Q: The target is the YwqK family antitoxin of an Emticicia toxin-antitoxin system.

Target sequence: MRLLIIFIIICLNWGCKKEQKIEIIWQTLANGEKKPMGVLIDRKKNGLWIEYYDNGKTGIIKSYRNNLLNGPSIVYSLNGRLTHVTNYLDSTYHGEYILYSCDTTCINIKGYYKHGKPVGIWDFYPQCDCRLSRKIDYGADGNKNDTLIDNHLEPILMNGDKIMEELEKSRKN

Starting minibinder: MVTAEWLADNTIRLTFSNGKVVDLELDPDDISFSDKPERPAPDTDGEPVFVQDPYTGHVYMHVRRNGKLYRIRIR

Backbone model:
């Protein structure tokens, strides 16, 4: 009993000498509404941080520890559909990577990072029918690059003339 | 060069180098932030990069607005 009381008094006195500064940071929307983004502890980002679209819906949730990304980062569409999950360890890609690029919620890309390098099996589903088009084995430490399945086509960069042509070609409704 | 200007949350005006203007009315499910830059990445607000998915034919616009990176399906 006495030792516990002495311990509590010592911890309280030590806590009184060191004050943590806790600040809530706000995002001001286009309509003037303010929404909480996250907290600073001793001027450093900690915990969940939220970035909002101008309509007030959640756009990105990021996990911080002392200003470093640590844990999941989650992206939503303007209408709230899950589009992307990335994982970090001290601001370096580390853990699962998932992209959902279709309105059917099919996985588009799934893989893992370790210390910023792709590792293990990476699966690519570039079509919204959930069909596997590419599979790469990077090995447990990212020291391989073995393509196991490859039906993949690269994205096509489009210039202004091609964009204008594409927008005119099939927008009839 | 193409420039992009938001007229509303899901309405974007494209202005082409020849002066032609196209207003896009977009599905909000096709508009998202992006936390990973694509390559090539847009450098300047309102100056998009366009890519087409060769499997689906879908066309994506990568563009910055107030420093924030968006990935937007426009076709």
């Amino acid at each position: 009993m006495r030792l516990l009381i002495i311990f509590i008094i010592i911890c309280l006195n030590w806590g009184c000498k060191k004050e943590q500064k806790i600040e809530i940071i706000w995002q001001t929307l286009a309509n003037g509404e303010k929404k909480p983004m996250g907290v600073l502890i001793d001027r450093k980002k900690n915990g969940l941080w939220i970035e909002y679209y101008d309509n007030g819906k959640t756009g990105i949730i990021k996990s911080y520890r002392n200003n470093l990304l640590n844990g999941p980062s989650i992206v939503y569409s303007l209408n709230g559909r899950l589009t992307h999950v990335t994982n970090y360890l001290d601001s370096t890609y580390h853990g699962e990577y998932i992209l959902y690029s279709c309105d059917t919620t099919c996985i588009n890309i799934k893989g893992y990072y370790k210390h910023g390098k792709p590792v293990g099996i990476w699966d690519f589903y570039p079509q919204c029918d959930c069909r596997l088009s590419r599979k790469i084995d990077y090995g447990a430490d990212g020291n391989k690059n073995d393509t196991l399945i490859d039906n993949h086509l690269e994205p096509i960069l489009m210039n202004g003339d091609k964009i204008m042509e594409e927008l005119e070609k099939s927008r009839k409704n | 060069m193409v420039t992009a200007e938001w007229l509303a949350d899901n309405t974007i005006r494209l202005t082409f180098s020849n002066g032609k203007v196209v207003d896009l009315e977009l599905d909000p499910d096709d508009i998202s932030f992006s936390d990973k830059p694509e390559r090539p990445a847009p450098d300047t607000d309102g100056e998009p990069v366009f890519v087409q998915d060769p499997y689906t034919g879908h066309v994506y616009m990568h563009v910055r607005r107030n420093g924030k990176l968006y990935r937007i399906r426009i076709r």

All structures, and every verdict on whether binding rises, falls or holds, are computed rather than measured.

What does R65M do to the binder?

A: Predicted binding is improved, and this mutant becomes the current lead. R65, in strand 6, forms a salt bridge with target D54, whereas methionine finds no lasting partner. Elsewhere, binder Y60 gains a hydrogen bond to target Q127, and binder V51 loses contact with target L157. These contacts do not clearly explain the gain.

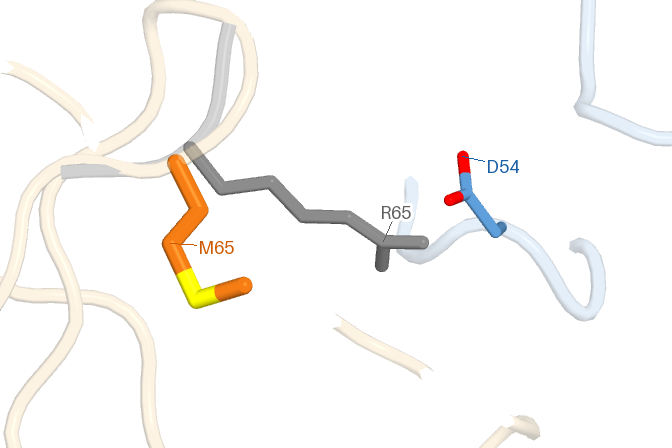
R65M beside target D54, with the old side chain gray, the new one orange and target residues blue. Each close-up shows one of several predicted models, with close polar atoms joined by dashes; the text follows the consensus of the predictions, so the two can differ.

Q: What about F33P/K36D?

A: It scores far below the current lead. In strand 4, proline still meets target Y53, G59 and I60 but loses the backbone hydrogen bond to Y53, and binder Y70 also leaves Y53. Loop residue 36 trades contact with target Y93 for a hydrogen bond to Y97. Proline lacks an amide hydrogen and plausibly disturbs strand pairing, though neither change is isolated.

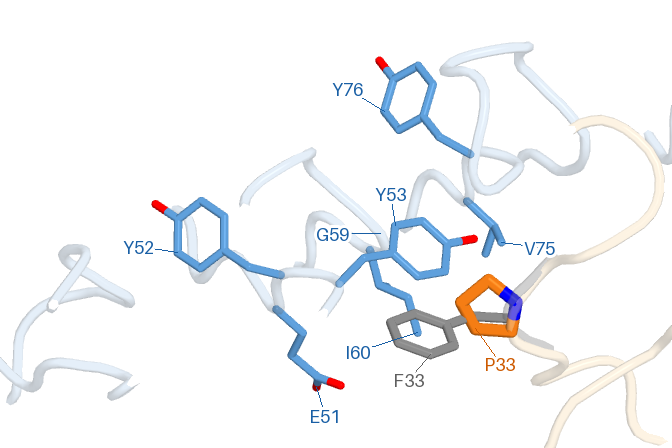
F33P with target Y52, Y53, G59, I60 and V75.

Q: And F33M/V49H?

A: Predicted binding is essentially unchanged, so the current lead stays. Methionine gives up target E51 and Y52 but keeps G59, I60 and the backbone bond to Y53, suggesting that an aromatic ring is optional. In strand 5, V49 only grazes target L157, and histidine makes no consistent contact.

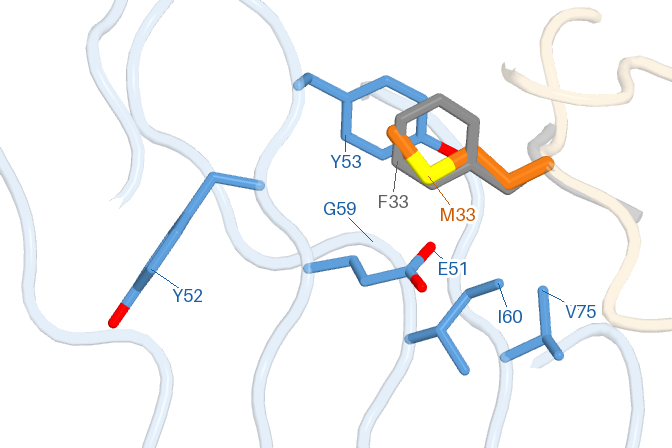
F33M with target E51, Y52, Y53, G59 and I60.

Q: How does I31M/F33Q fare?

A: Predicted binding is greatly reduced, and the binder cannot be placed reliably. In the current lead, I31 rests against target L78 and pairs with its backbone, while F33 covers the patch around target Y53. Polar glutamine may suit that patch poorly, or methionine may support strand 4 less well than branched isoleucine.

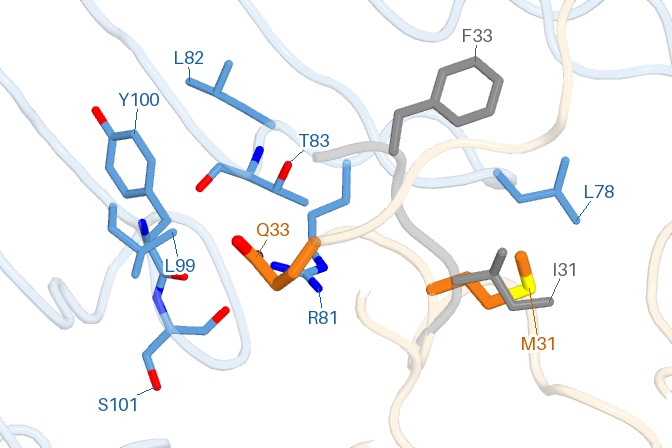
I31M/F33Q laid onto the earlier design's pose, with target L78, R81, T83 and L99.

Q: What happens with K36L/Y55A?

A: This mutant scores far below the current lead, with no dependable binding position. Before these loop changes, K36 touches target Y93, while Y55 lies against target P126, H152 and L153 and hydrogen-bonds to the backbone of N151 and L153. Alanine offers neither ring nor hydroxyl, a likely cost, although K36L may contribute.

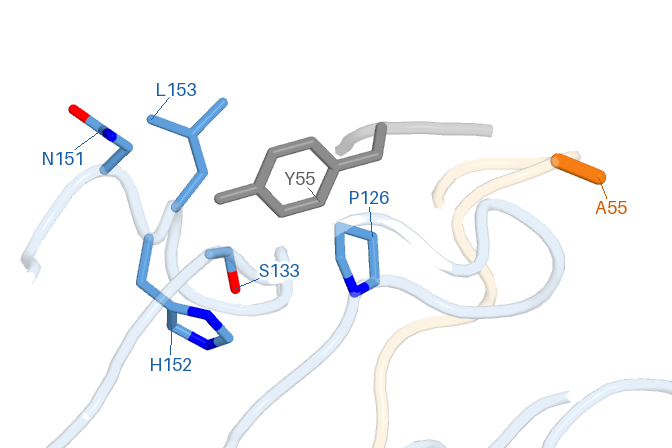
Y55A laid onto the earlier design's pose, with target P126, N151, H152 and L153.

Q: What about D9A/F33M?

A: It scores above the current lead and replaces it. In its loop, A9 settles against target N55, which aspartate only brushes, and M33 keeps the backbone bond to target Y53. D9 lies near target D54 in the starting design, so removing its charge may ease repulsion. The neutral F33M/V49H result also points toward D9A, without isolating it.

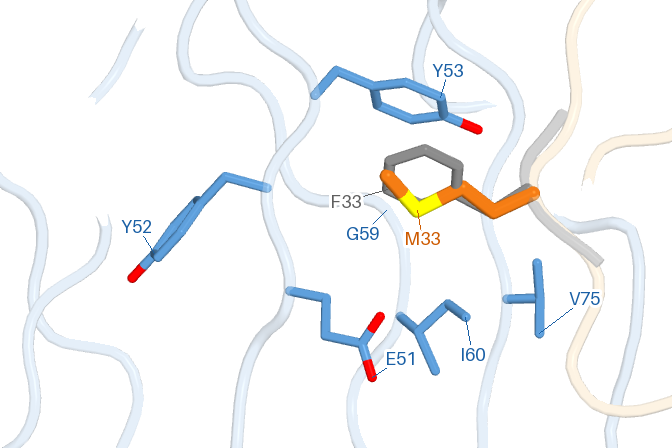
F33M with target Y53, G59, I60 and V75.

Q: And K36A/V59I?

A: Predicted binding is improved, and both changes are carried forward. K36 by now only skims target Y93 and Y97, whereas alanine sits against L99. In strand 6, the larger isoleucine keeps valine's contact with target M158 and also reaches E166. Closer nonpolar packing at either site could account for the gain.

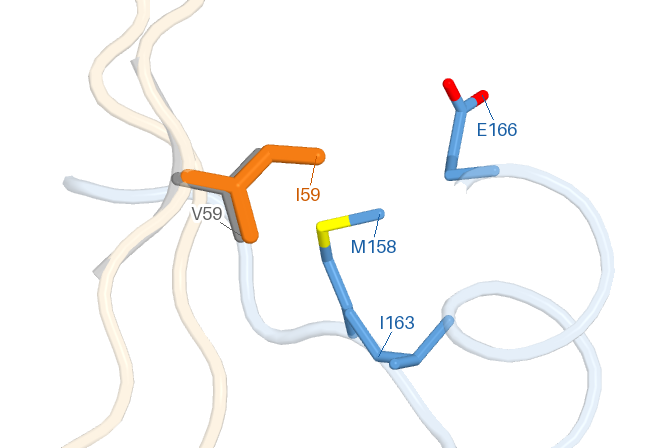
V59I with target M158, I163 and E166.

Q: What does E38Y/V51W do?

A: Predicted binding is reduced. Loop residue E38 hydrogen-bonds to target Y97 and lies against Y97 and I109, and tyrosine keeps none of this. In strand 5, tryptophan meets target P155 and L157, just as valine does. Binder D29 also loses its salt bridge to target R81. Losing the glutamate may be the cost, but tryptophan's bulk cannot be excluded.

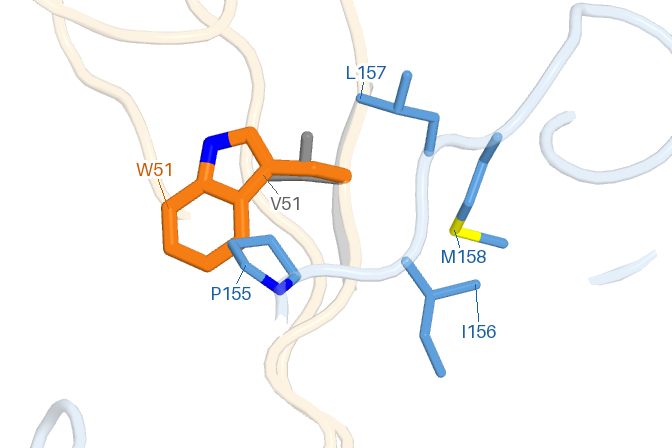
V51W with target P155, I156, L157 and M158.

Q: How does F16I/V22K compare?

A: It scores level with the current lead and is not kept. In strand 2, F16 covers G160, I163 and M164 on a target helix, while isoleucine retains only M164. K22, in strand 3, takes over binder K20's contact with M164 and salt bridge to target E168, but sits near the like-charged target R171. Gains and losses may cancel.

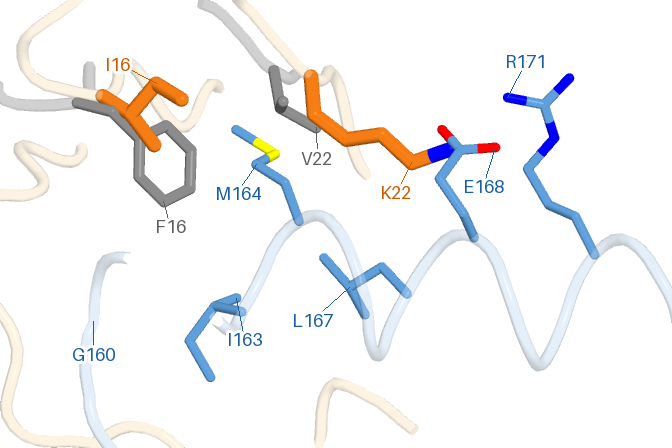
F16I/V22K with target G160, I163, M164, E168 and R171.

Q: And F16I alone?

A: Predicted binding is again about the same, and F16 stays. Isoleucine loses target G160 and I163, but binder V2 now reaches target G160 and M164, and binder L14 also meets M164. Nearby nonpolar side chains seem able to compensate for the missing ring.

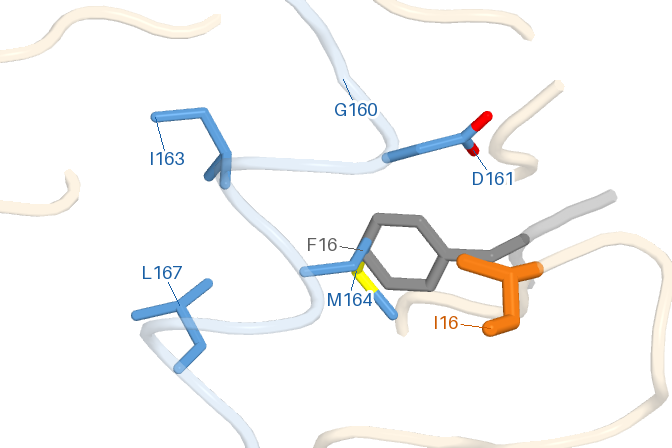
F16I with target G160, I163, M164 and L167.

Q: What about R71N?

A: The mutant scores alongside the current lead, which is retained. R71, in strand 7, hydrogen-bonds to target Q127, which the shorter asparagine hardly reaches. That bond apparently adds little.

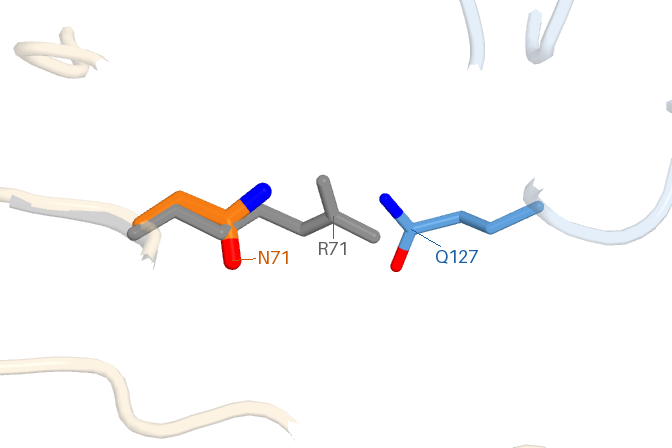
R71N with target Q127.

Q: What comes of M33P/Y55A?

A: Predicted binding is sharply reduced, and the binder's placement becomes uncertain. The changes affect both the residue bonded to target Y53 and the ring lying against target P126 and L153. Each also appears in an earlier mutant that scores far lower, but never alone, so their shares are unknown.

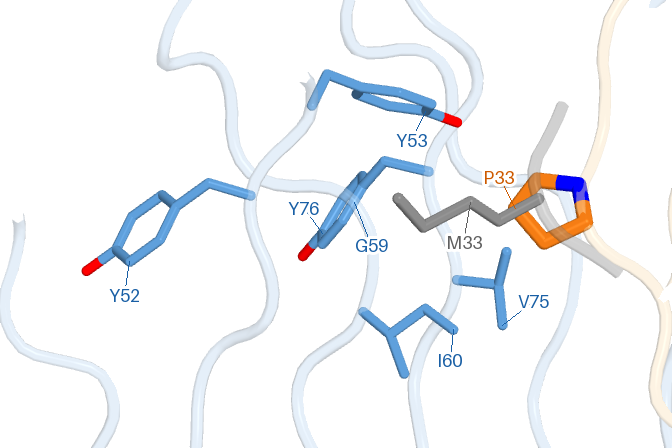
M33P with target Y52, Y53, G59 and I60.

Q: And Y70E?

A: It scores far below the current lead. Y70, in strand 7, leans on target Y53, while glutamate holds no stable contact. Binder A9 also loses target N55, and binder D29 loses target R81. As a single change, this shows that position 70 matters, probably because Y53 favors a large, mostly nonpolar partner over a charge.

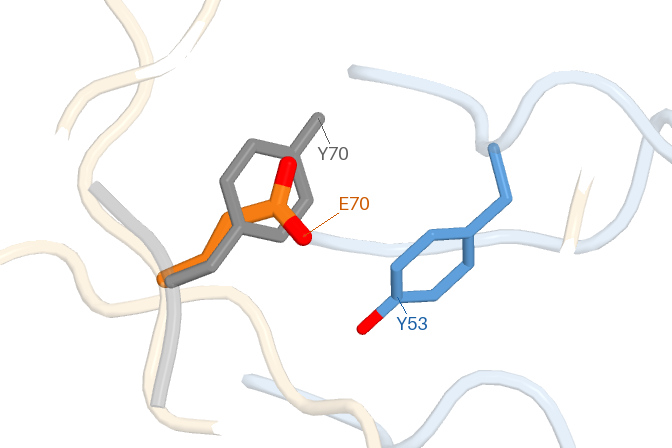
Y70E with target Y53.

Q: What does V51A do?

A: Predicted binding holds roughly steady, and valine stays. Alanine makes only glancing contact with target P155 and L157, and the salt bridge from binder D29 to target R81 disappears. Neither that bridge nor valine's packing seems essential, perhaps because binder F50 and Q52 hold this stretch through backbone bonds.

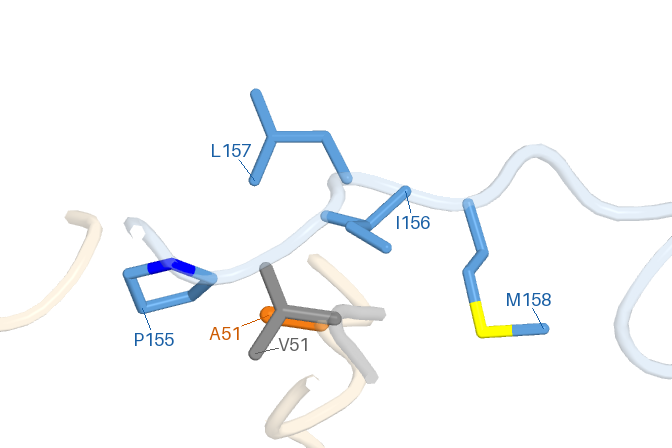
V51A with target P155, I156, L157 and M158.

Q: How about A36V?

A: It scores about even with the current lead and is not adopted. Valine exchanges alanine's contact with target L99 for H84 and Y93, and binder D29 again loses target R81. Either small nonpolar residue appears to fit this loop.

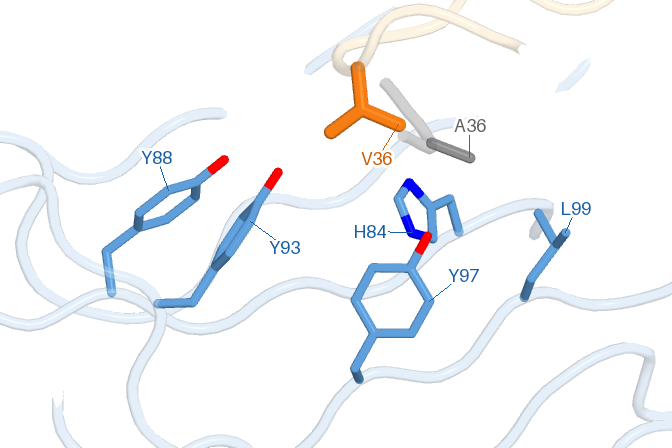
A36V with target H84, Y93 and L99.

Q: And L14A/D53N?

A: Predicted binding is reduced. L14, in strand 2, has only a faint contact with target L167, which alanine loses. Residue 53, in strand 5, stays at the fringe of target Q127. Such small differences do not explain the drop, though trimming leucine might loosen the binder's own core.

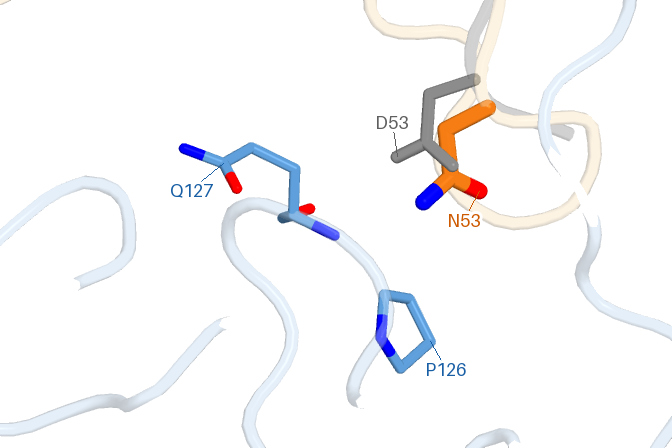
D53N with target P126 and Q127.

Q: Which design is best overall?

A: The one carrying D9A/F33M/K36A/V59I/R65M, which scores far above the start and has a confidently predicted interface.

Its sequence: MVTAEWLAANTIRLTFSNGKVVDLELDPDDISMSDAPERPAPDTDGEPVFVQDPYTGHIYMHVRMNGKLYRIRIR

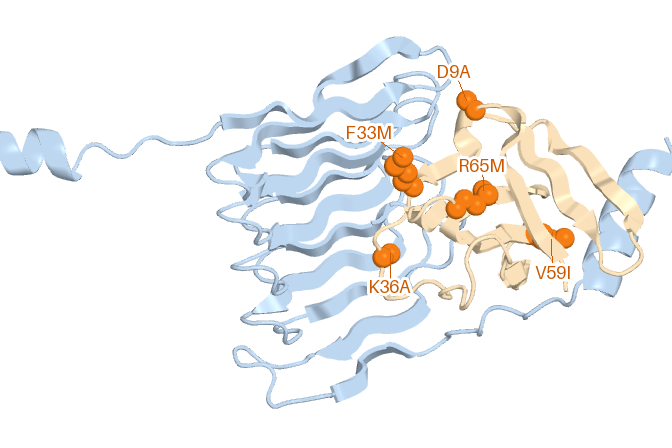
The whole final complex, with the target pale blue, the binder pale orange and side chains that differ from the start as orange spheres.

Q: What does this target want from a binder?

A: The predictions favor backbone pairing supported by nonpolar and aromatic side chains. Binder P28 and I31 bond to the backbone of target L78, residue 33 bonds to target Y53, and binder F50 and Q52 pair with target M158 and I156.

The clearest side-chain preference is tyrosine over glutamate at binder position 70, facing target Y53. Paired changes also support phenylalanine or methionine at 33, tyrosine at 55 and, more tentatively, isoleucine at 31 and glutamate at 38. Methionine is preferred to arginine at 65, and the best design has alanine at 9 and 36 and isoleucine at 59. Positions 16, 51 and 71 tolerate smaller residues.

The predictions argue against an acid at 70 and, with less certainty about the individual changes, proline or glutamine at 33 and removing the ring at 55.